Interviewer: A glutamate on the target, the cell division protein BolA from a Gammaproteobacteria bacterium, meets both chains of this antibody Fv.
The target sequence is: MSPSDIEDLLTSELTGCKIKIEGGDGKFNLSIIGDVFEGLNAVKRQKMIYKILNAQIQSGAIHAVTMQLQTVAESGA
The starting design is: VH: EVQLVESGGGLVQPGGSLRLSCAASGFTLSSYHMHWVRQAPGKGLEWVARIIPLNGSTRYADSVKGRFTISADTSKNTAYLQMNSLRAEDTAVYYCARGDNRGIGSARILAYWGQGTLVTVSS VL: DIQMTQSPSSLSASVGDRVTITCRASQDITRLGRNRLAWYQQKPGKAPKLLIYWASTLQSGVPSRFSGSGSGTDFTLTISSLQPEDFATYYCQQTYSLPLTFGQGTKVEIK

Here is the predicted structure of the unmutated complex.
């Protein structure tokens, strides 16, 4: 599963987010900046992303994911 | 309020090039996904390309990959479709369409369309 | 690629009729409890107009005689009482994956 495959999955669900994905071989680093995260604590933000990736995690196509999940304001952008 | 206006269509010989523009108003281009969808005369709808202007990410239908390039100029609030190596089967009305931003899973719902611009590829 | 198959390709109906159009996806198009299906109306010389998204949610400004149902792979657009302005071609579209794909269209004509 490639970074491009993960981007397509995330962008199928998220609009207005700046997304950067690195990694491969089932291990990925995600940086997502978007106001979809406004009002959500870190645990709720992670749960949102895990729900989107759930099938790939369950199948083993994703073994490990690290995440940086920020609002636009939090990113300084 | 929300408007999309395509331009740049016309008659071109096979192997030629055209550049289509999609001028957007009533919204900020970088907040949405932008799509091109075409319709050959008397035929159905065919998705062509998508850009996420915020990320610069592009995707293409196999039928146009390598020949067409989608782009966006956020300072002009305009998306473009550069069409090279045109073929007779590319003859169609080309629509630009905006993806939605009304919650999770809405990005590929095409709520707003332009009026279309006709591209005719004929020898 | 997800193939979308509409039935029928065309139909003739009278004002006041109940009209049903079906759409089948070549795979399940559900994600996060939402059916990733939209319906569009297109009149000659005009761009498509969104009617329904997420299979059953009515777009703002669309008359309530339009409804959508179904799940997984099988979906239905229903017009409960056909009006003169409803004679058009209708398309389903999956919003699940790229490439976005449309059904071949169903032309609704006056009998």
């Amino acid at each position: 599963m490639s970074p491009s495959d993960i981007e397509d999955l995330l962008t199928s669900e998220l609009t207005g987010c700046k997304i950067k994905i690195e990694g491969g071989d089932g291990k990925f680093n995600l940086s997502i900046i978007g106001d979809v995260f406004e009002g959500l604590n870190a645990v709720k933000r992670q749960k949102m992303i895990y729900k989107i990736l759930n099938a790939q995690i369950q199948s083993g196509a994703i073994h490990a994911v690290t995440m940086q999940l920020q609002t636009v304001a939090e990113s300084g952008a | 309020e929300v408007q999309l206006v395509e331009s740049g269509g016309g008659l071109v010989q096979p192997g030629g090039s055209l550049r289509l523009s999609c001028a957007a108003s009533g919204f900020t281009l970088s907040s949405y996904h932008m799509h091109w969808v075409r319709q050959a005369p008397g035929k159905g709808l065919e998705w062509v390309a998508r850009i996420i202007p915020l990320n610069g990410s592009t995707r293409y239908a196999d039928s146009v990959k390598g020949r067409f390039t989608i782009s966006a100029d956020t300072s002009k609030n305009t998306a473009y479709l550069q069409m090279n190596s045109l073929r007779a089967e590319d003859t169609a009305v080309y629509y630009c369409a905006r993806g939605d931003n009304r919650g999770i899973g809405s990005a590929r719902i095409l709520a707003y369309w332009g009026q279309g611009t006709l591209v005719t590829v004929s020898s | 690629d997800i193939q979308m198959t509409q039935s029928p390709s065309s139909l003739s109906a009278s004002v006041g009729d109940r009209v049903t159009i079906t759409c089948r996806a070549s795979q399940d198009i559900t994600r996060l409890g939402r059916n990733r299906l939209a319906w569009y109306q297109q009149k000659p010389g005009k761009a498509p107009k969104l009617l329904i998204y997420w299979a059953s949610t009515l777009q703002s400004g669309v008359p309530s005689r339009f409804s959508g149902s179904g799940s997984g792979t099988d979906f239905t657009l229903t017009i409960s009482s056909l009006q003169p302005e409803d004679f058009a071609t209708y398309y389903c579209q999956q919003t699940y994956s790229l490439p976005l794909t449309f059904g071949q269209g169903t032309k609704v004509e006056i009998k």
What holds that glutamate?

Designer: Target Glu13 forms salt bridges with VL Arg31 and VL Arg36, and hydrogen bonds with the backbone of VH Gly105. All structures and effects here come from comparing computed predictions, with nothing measured. Numbering is sequential along each chain, and residues without a VH or VL label are the target's.

Interviewer: What does VH I52V/N101S/A107D do?

Designer: It ranks far worse, and the model cannot place it reliably. In the parent sequence, VH Ile52 rests on Thr11, VH Asn101 rests on Thr15, and VH Ala107 grazes that stretch. Shorter side chains or a new charge could each hurt, but their effects cannot be separated.

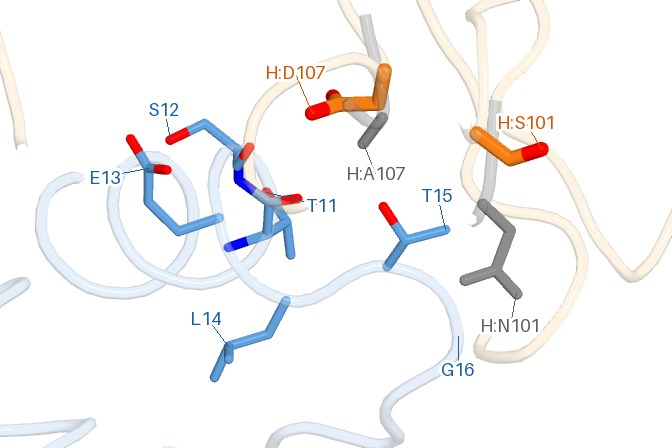
VH A107D and N101S near target Thr11 to Gly16, with old side chains gray, new ones orange and target residues blue. Only one of the repeated predictions is pictured each time, with dashes for its possible hydrogen bonds; only those that persist from model to model count as bonds in the text.

Interviewer: And VH N55F, in CDR-H2?

Designer: That is predicted to bind far better, and becomes the parent sequence. The asparagine hydrogen bonds to the backbone of Cys17 and Ile19, whereas the phenylalanine lies against Glu7, Lys18 and Ile19. Covering their nonpolar parts with a ring seems worth more than those bonds.

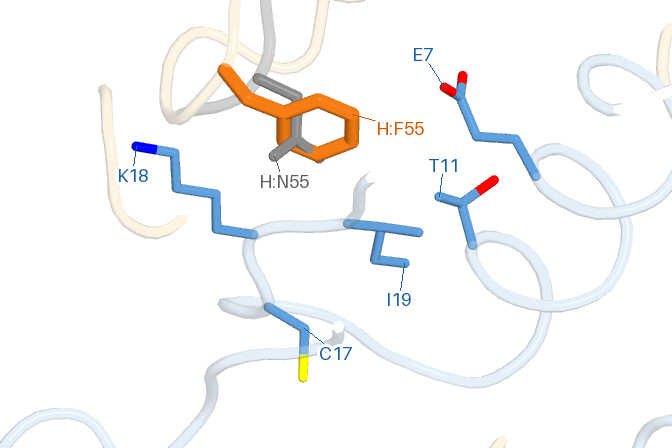
VH N55F with target Glu7, Cys17, Lys18 and Ile19.

Interviewer: What about VH F55Q at the same position?

Designer: It ranks worse, so phenylalanine stays. Glutamine hydrogen bonds to Glu7 and the Ile19 backbone and still touches Ile19, but loses the packing against Glu7 and Lys18. Again the ring appears to beat an amide, perhaps because water already satisfies these polar groups.

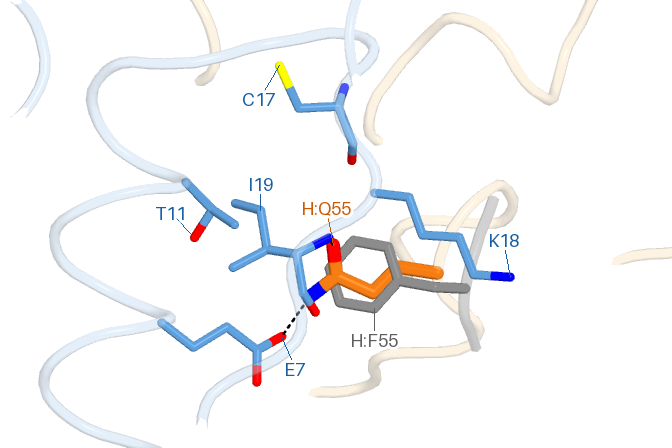
VH F55Q with target Glu7, Lys18 and Ile19.

Interviewer: How does VH D100P/A107L with VL L32F fare?

Designer: By the model it is far less likely to bind, with no dependable arrangement on the target. The backbone of VH Asp100 bonds to Thr15 in the parent sequence, and proline could distort it. The larger side chains might crowd Thr15, or Glu13 and Lys51, which VL Leu32 touches. None can be blamed individually.

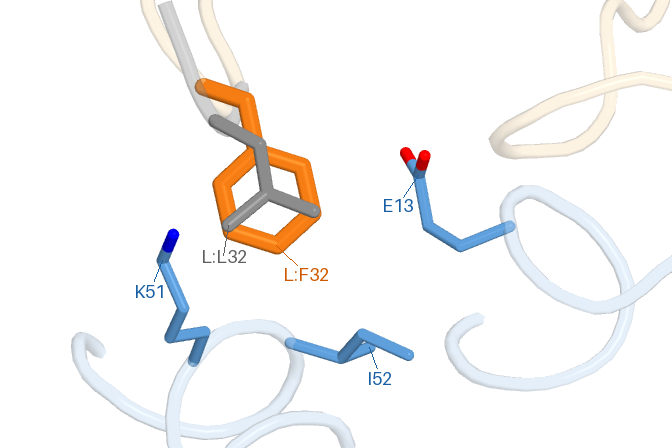
VL L32F with target Glu13, Lys51 and Ile52.

Interviewer: And VL T30S?

Designer: It ranks about the same, and the parent sequence is unchanged. Neither threonine nor serine keeps a lasting contact with the target from this CDR-L1 position, so the missing methyl group probably matters little.

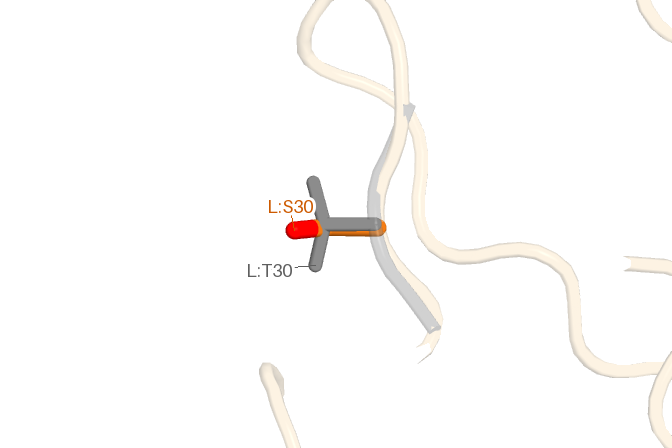
VL T30S, with no target residue close enough to draw.

Interviewer: What happens with VH R108Y, in CDR-H3?

Designer: The calculation favors it, and it is carried forward. Tyrosine gives up the arginine's hydrogen bond to the Asp8 backbone but keeps the contact with Ser12. Elsewhere, VH Gly105 gains a bond to Glu13 and VH Leu54 leaves Gly16. A rigid ring may sit against this helix more comfortably than a flexible, charged chain.

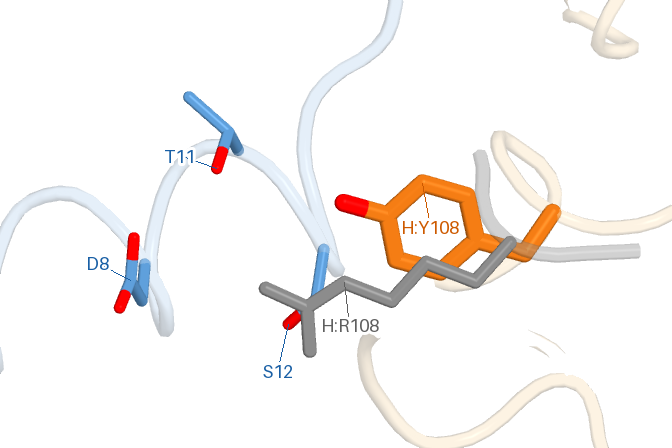
VH R108Y with target Asp8, Thr11 and Ser12.

Interviewer: Suppose VH Y108S comes with VL R31H/R36N?

Designer: That variant is predicted to bind far worse, and its placement is uncertain. It removes both arginines that pair with Glu13, along with the ring against Ser12. Losing the charge pairing is a plausible cause, though no substitution here is isolated.

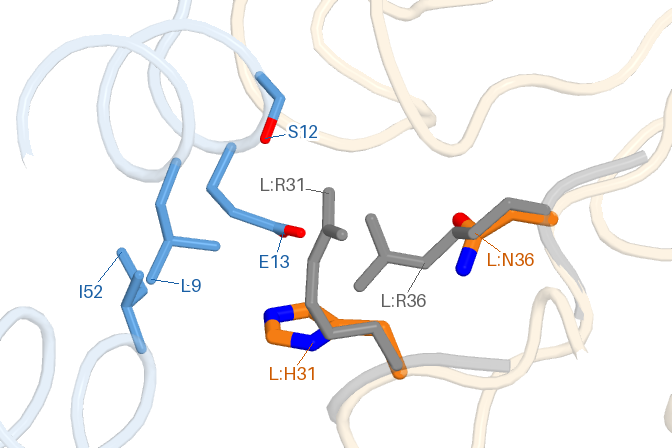
VL R31H and R36N, laid onto the earlier design's pose, with target Leu9, Ser12, Glu13 and Ile52.

Interviewer: What about VL L32R?

Designer: It is disfavored by the calculation. Leucine touches Lys51 and Ile52, while arginine keeps only Lys51, and VH Gly105 loses a bond to Glu13. I infer that a positive charge beside a lysine is a poor exchange for a hydrophobic contact.

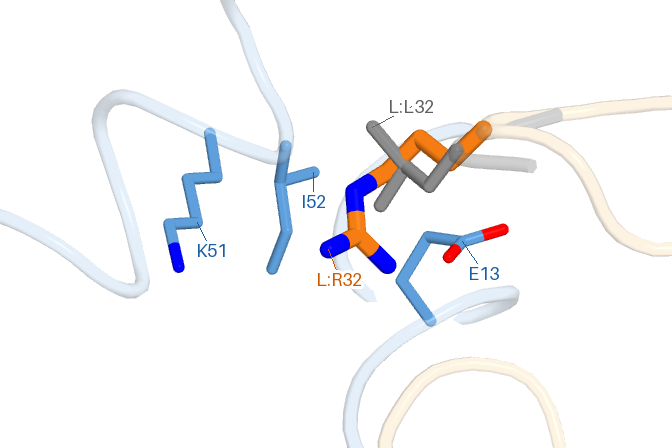
VL L32R with target Glu13, Lys51 and Ile52.

Interviewer: And VH D100S/A107P together with VL T30S?

Designer: This variant ranks better and becomes the parent sequence. VH Ser100 keeps the backbone bond to Thr15. VH Pro107 fits against Ser12, Glu13 and Thr15, where alanine touches just Thr15. VH Phe55 also reaches Thr11, while VL Leu32 leaves Lys51. Proline may fill space and stiffen the loop, but dropping the aspartate's charge near an acidic surface could help too. VL Ser30 still makes no stable contact and was neutral alone, so the VH pair probably shares the credit in unknown proportions.

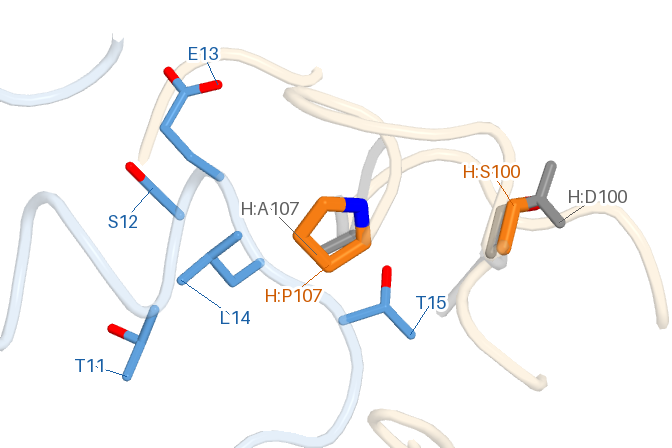
VH A107P and D100S with target Thr11 to Thr15.

Interviewer: What does proline do in VH R50P?

Designer: It ranks far worse. The arginine only brushes Thr11, so losing that touch explains little. However, VH His33 and VH Ile52 lose their hold on Thr11, and VH Tyr32 leaves Thr15, even as VH Phe55 picks up Cys17 and Ile33. Proline probably disturbs the strand supporting CDR-H2.

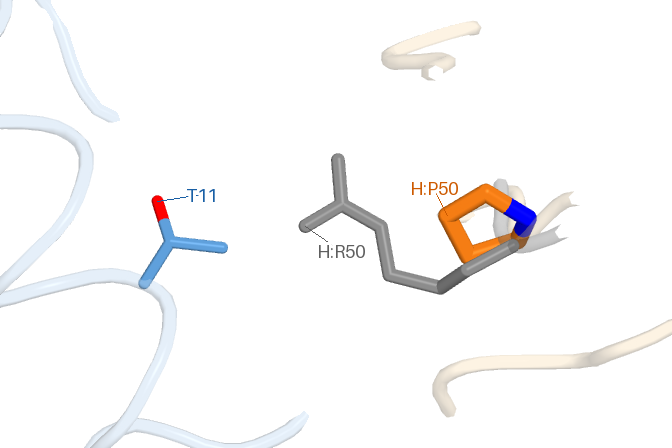
VH R50P with target Thr11.

Interviewer: How about VH Y32E, in CDR-H1?

Designer: The model makes it less likely to bind. Tyrosine rests against Thr15, which glutamate hardly reaches. VH Ser31 trades its bond to Asp35 for contacts with Gly16, and VH His33 and VH Ile52 lose contacts with Thr11. The ring may help seat these loops.

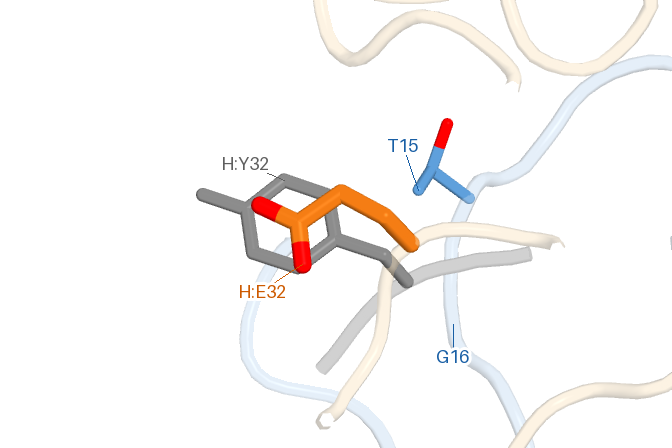
VH Y32E with target Thr15 and Gly16.

Interviewer: And the isomer swap, VH L54I?

Designer: It is predicted to bind far worse. Leucine nestles among Cys17, Lys18, Ile33 and Val72, and isoleucine retains only Val72. VH Phe55 gains Cys17 and Ile33, but CDR-H1 loses contacts with Asp35, Thr15 and Thr11. With hydrophobicity so similar, shape is the likely cause: isoleucine branches next to the backbone, leucine farther out.

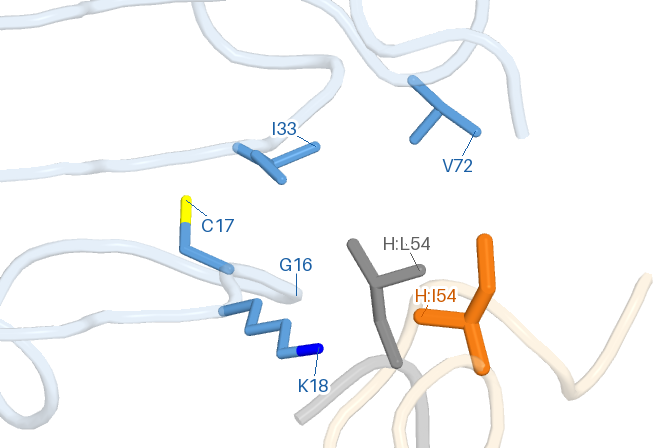
VH L54I with target Cys17, Lys18, Ile33 and Val72.

Interviewer: What comes of VH S31Q/L54E/S106Q?

Designer: The calculation strongly disfavors it and finds no trustworthy binding geometry. It replaces the serine that bonds to Asp35, puts a charge in the leucine's largely nonpolar niche, and enlarges a residue skimming Glu13 and Thr15. The glutamate is a reasonable suspect, but the others may contribute.

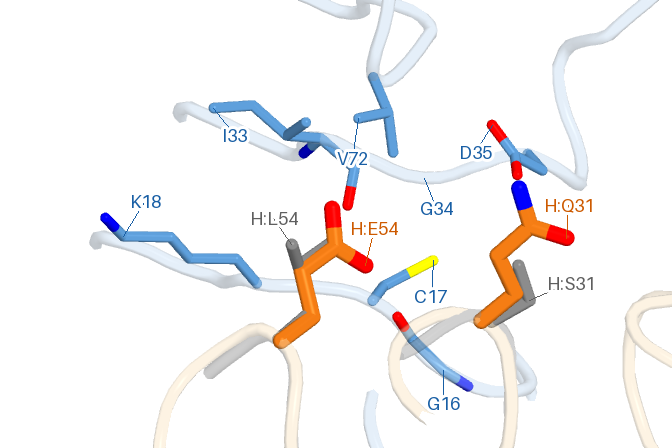
VH L54E and S31Q, laid onto the earlier design's pose, with target Cys17, Lys18, Ile33, Asp35 and Val72.

Interviewer: And VH R59L/S106V with VL Y96R?

Designer: That ranks far worse. VH Arg59 forms salt bridges with Glu7 and Asp8, and leucine makes no lasting contact in its place. The other substituted positions remain at the fringe of the interface, while VH His33 trades its bonds to Thr11 and Gly16 for one to Leu14. The lost salt bridges are the clearest explanation, though not an isolated one.

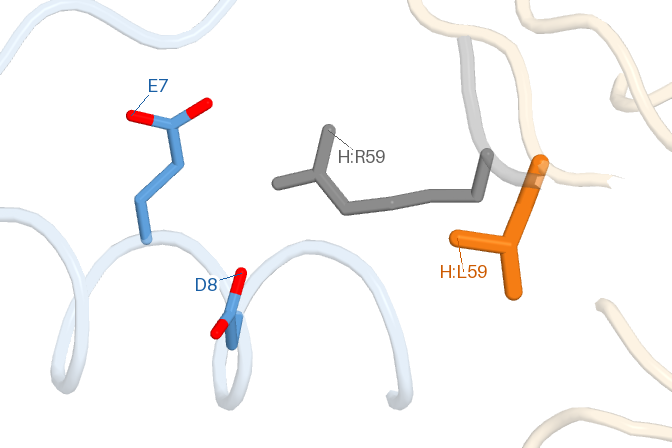
VH R59L with target Glu7 and Asp8.

Interviewer: What about VH H33Q/R50S/L54I?

Designer: It is far less likely to bind, by the model. Glutamine keeps the histidine's bond to the Gly16 backbone but loses Thr11 and Thr15. VH Ser50 has no stable contact, and VH Ile54 again reaches only Val72. Since L54I alone causes a large drop, this says little about the other substitutions.

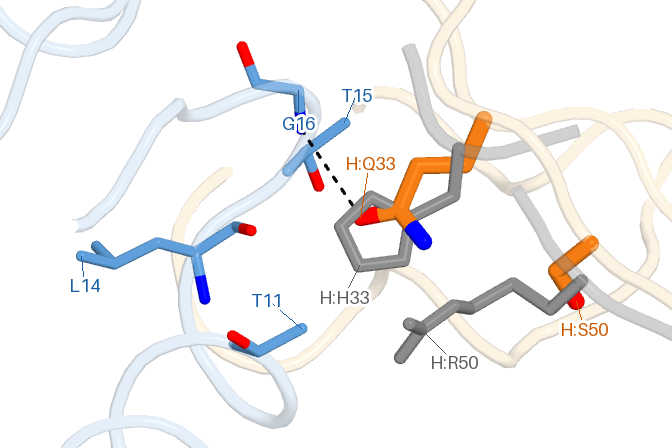
VH H33Q and R50S with target Thr11, Leu14, Thr15 and Gly16.

Interviewer: And VH L54V?

Designer: Valine also ranks far worse than leucine. It merely grazes Gly16, leaving Cys17, Lys18, Ile33 and Val72, and CDR-H1 loses contacts as it does with isoleucine. Both branch next to the backbone, which supports the idea that this niche needs leucine's shape and reach.

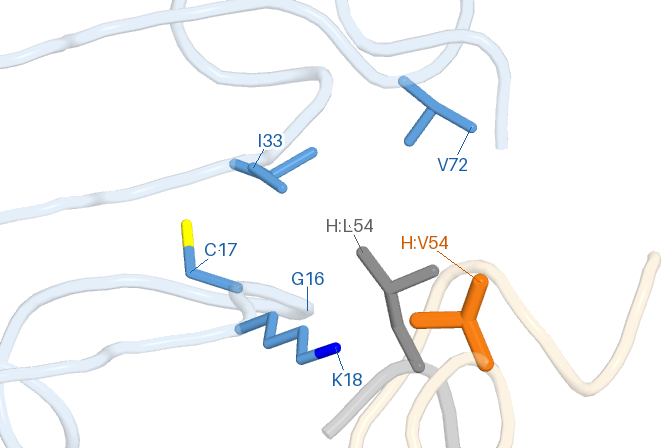
VH L54V with target Gly16, Cys17, Lys18, Ile33 and Val72.

Interviewer: Which design comes out best overall?

Designer: The one carrying VH N55F/D100S/A107P/R108Y and VL T30S. It is predicted to bind far better than the start, and its modelled interface is confident.
Its sequence is: VH: EVQLVESGGGLVQPGGSLRLSCAASGFTLSSYHMHWVRQAPGKGLEWVARIIPLFGSTRYADSVKGRFTISADTSKNTAYLQMNSLRAEDTAVYYCARGSNRGIGSPYILAYWGQGTLVTVSS VL: DIQMTQSPSSLSASVGDRVTITCRASQDISRLGRNRLAWYQQKPGKAPKLLIYWASTLQSGVPSRFSGSGSGTDFTLTISSLQPEDFATYYCQQTYSLPLTFGQGTKVEIK

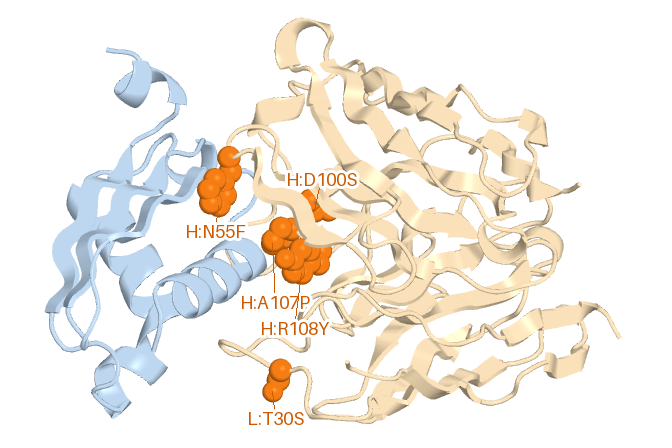
The final complex, with the target pale blue, the binder pale orange and side chains that differ from the start as orange spheres.

Interviewer: So what does this target want from a binder?

Designer: The predictions favor well-shaped nonpolar side chains in CDR-H2: leucine at VH 54, against Cys17, Lys18, Ile33 and Val72, and phenylalanine at VH 55, across Glu7, Thr11, Lys18 and Ile19. They also favor tyrosines at VH 32 and VH 108, against Thr15 and Ser12, and leucine at VL 32, beside Ile52. VH Ser100 and VH Pro107 are favored in combination.

The best model keeps VH Arg59 facing Glu7 and Asp8, VL Arg31 and VL Arg36 facing Glu13, and VH His33 bonded to the target backbone, although the variants only change these in groups. The calculations argue against isoleucine or valine at VH 54, amides at VH 55, proline at VH 50, glutamate at VH 32 and arginine at VL 32.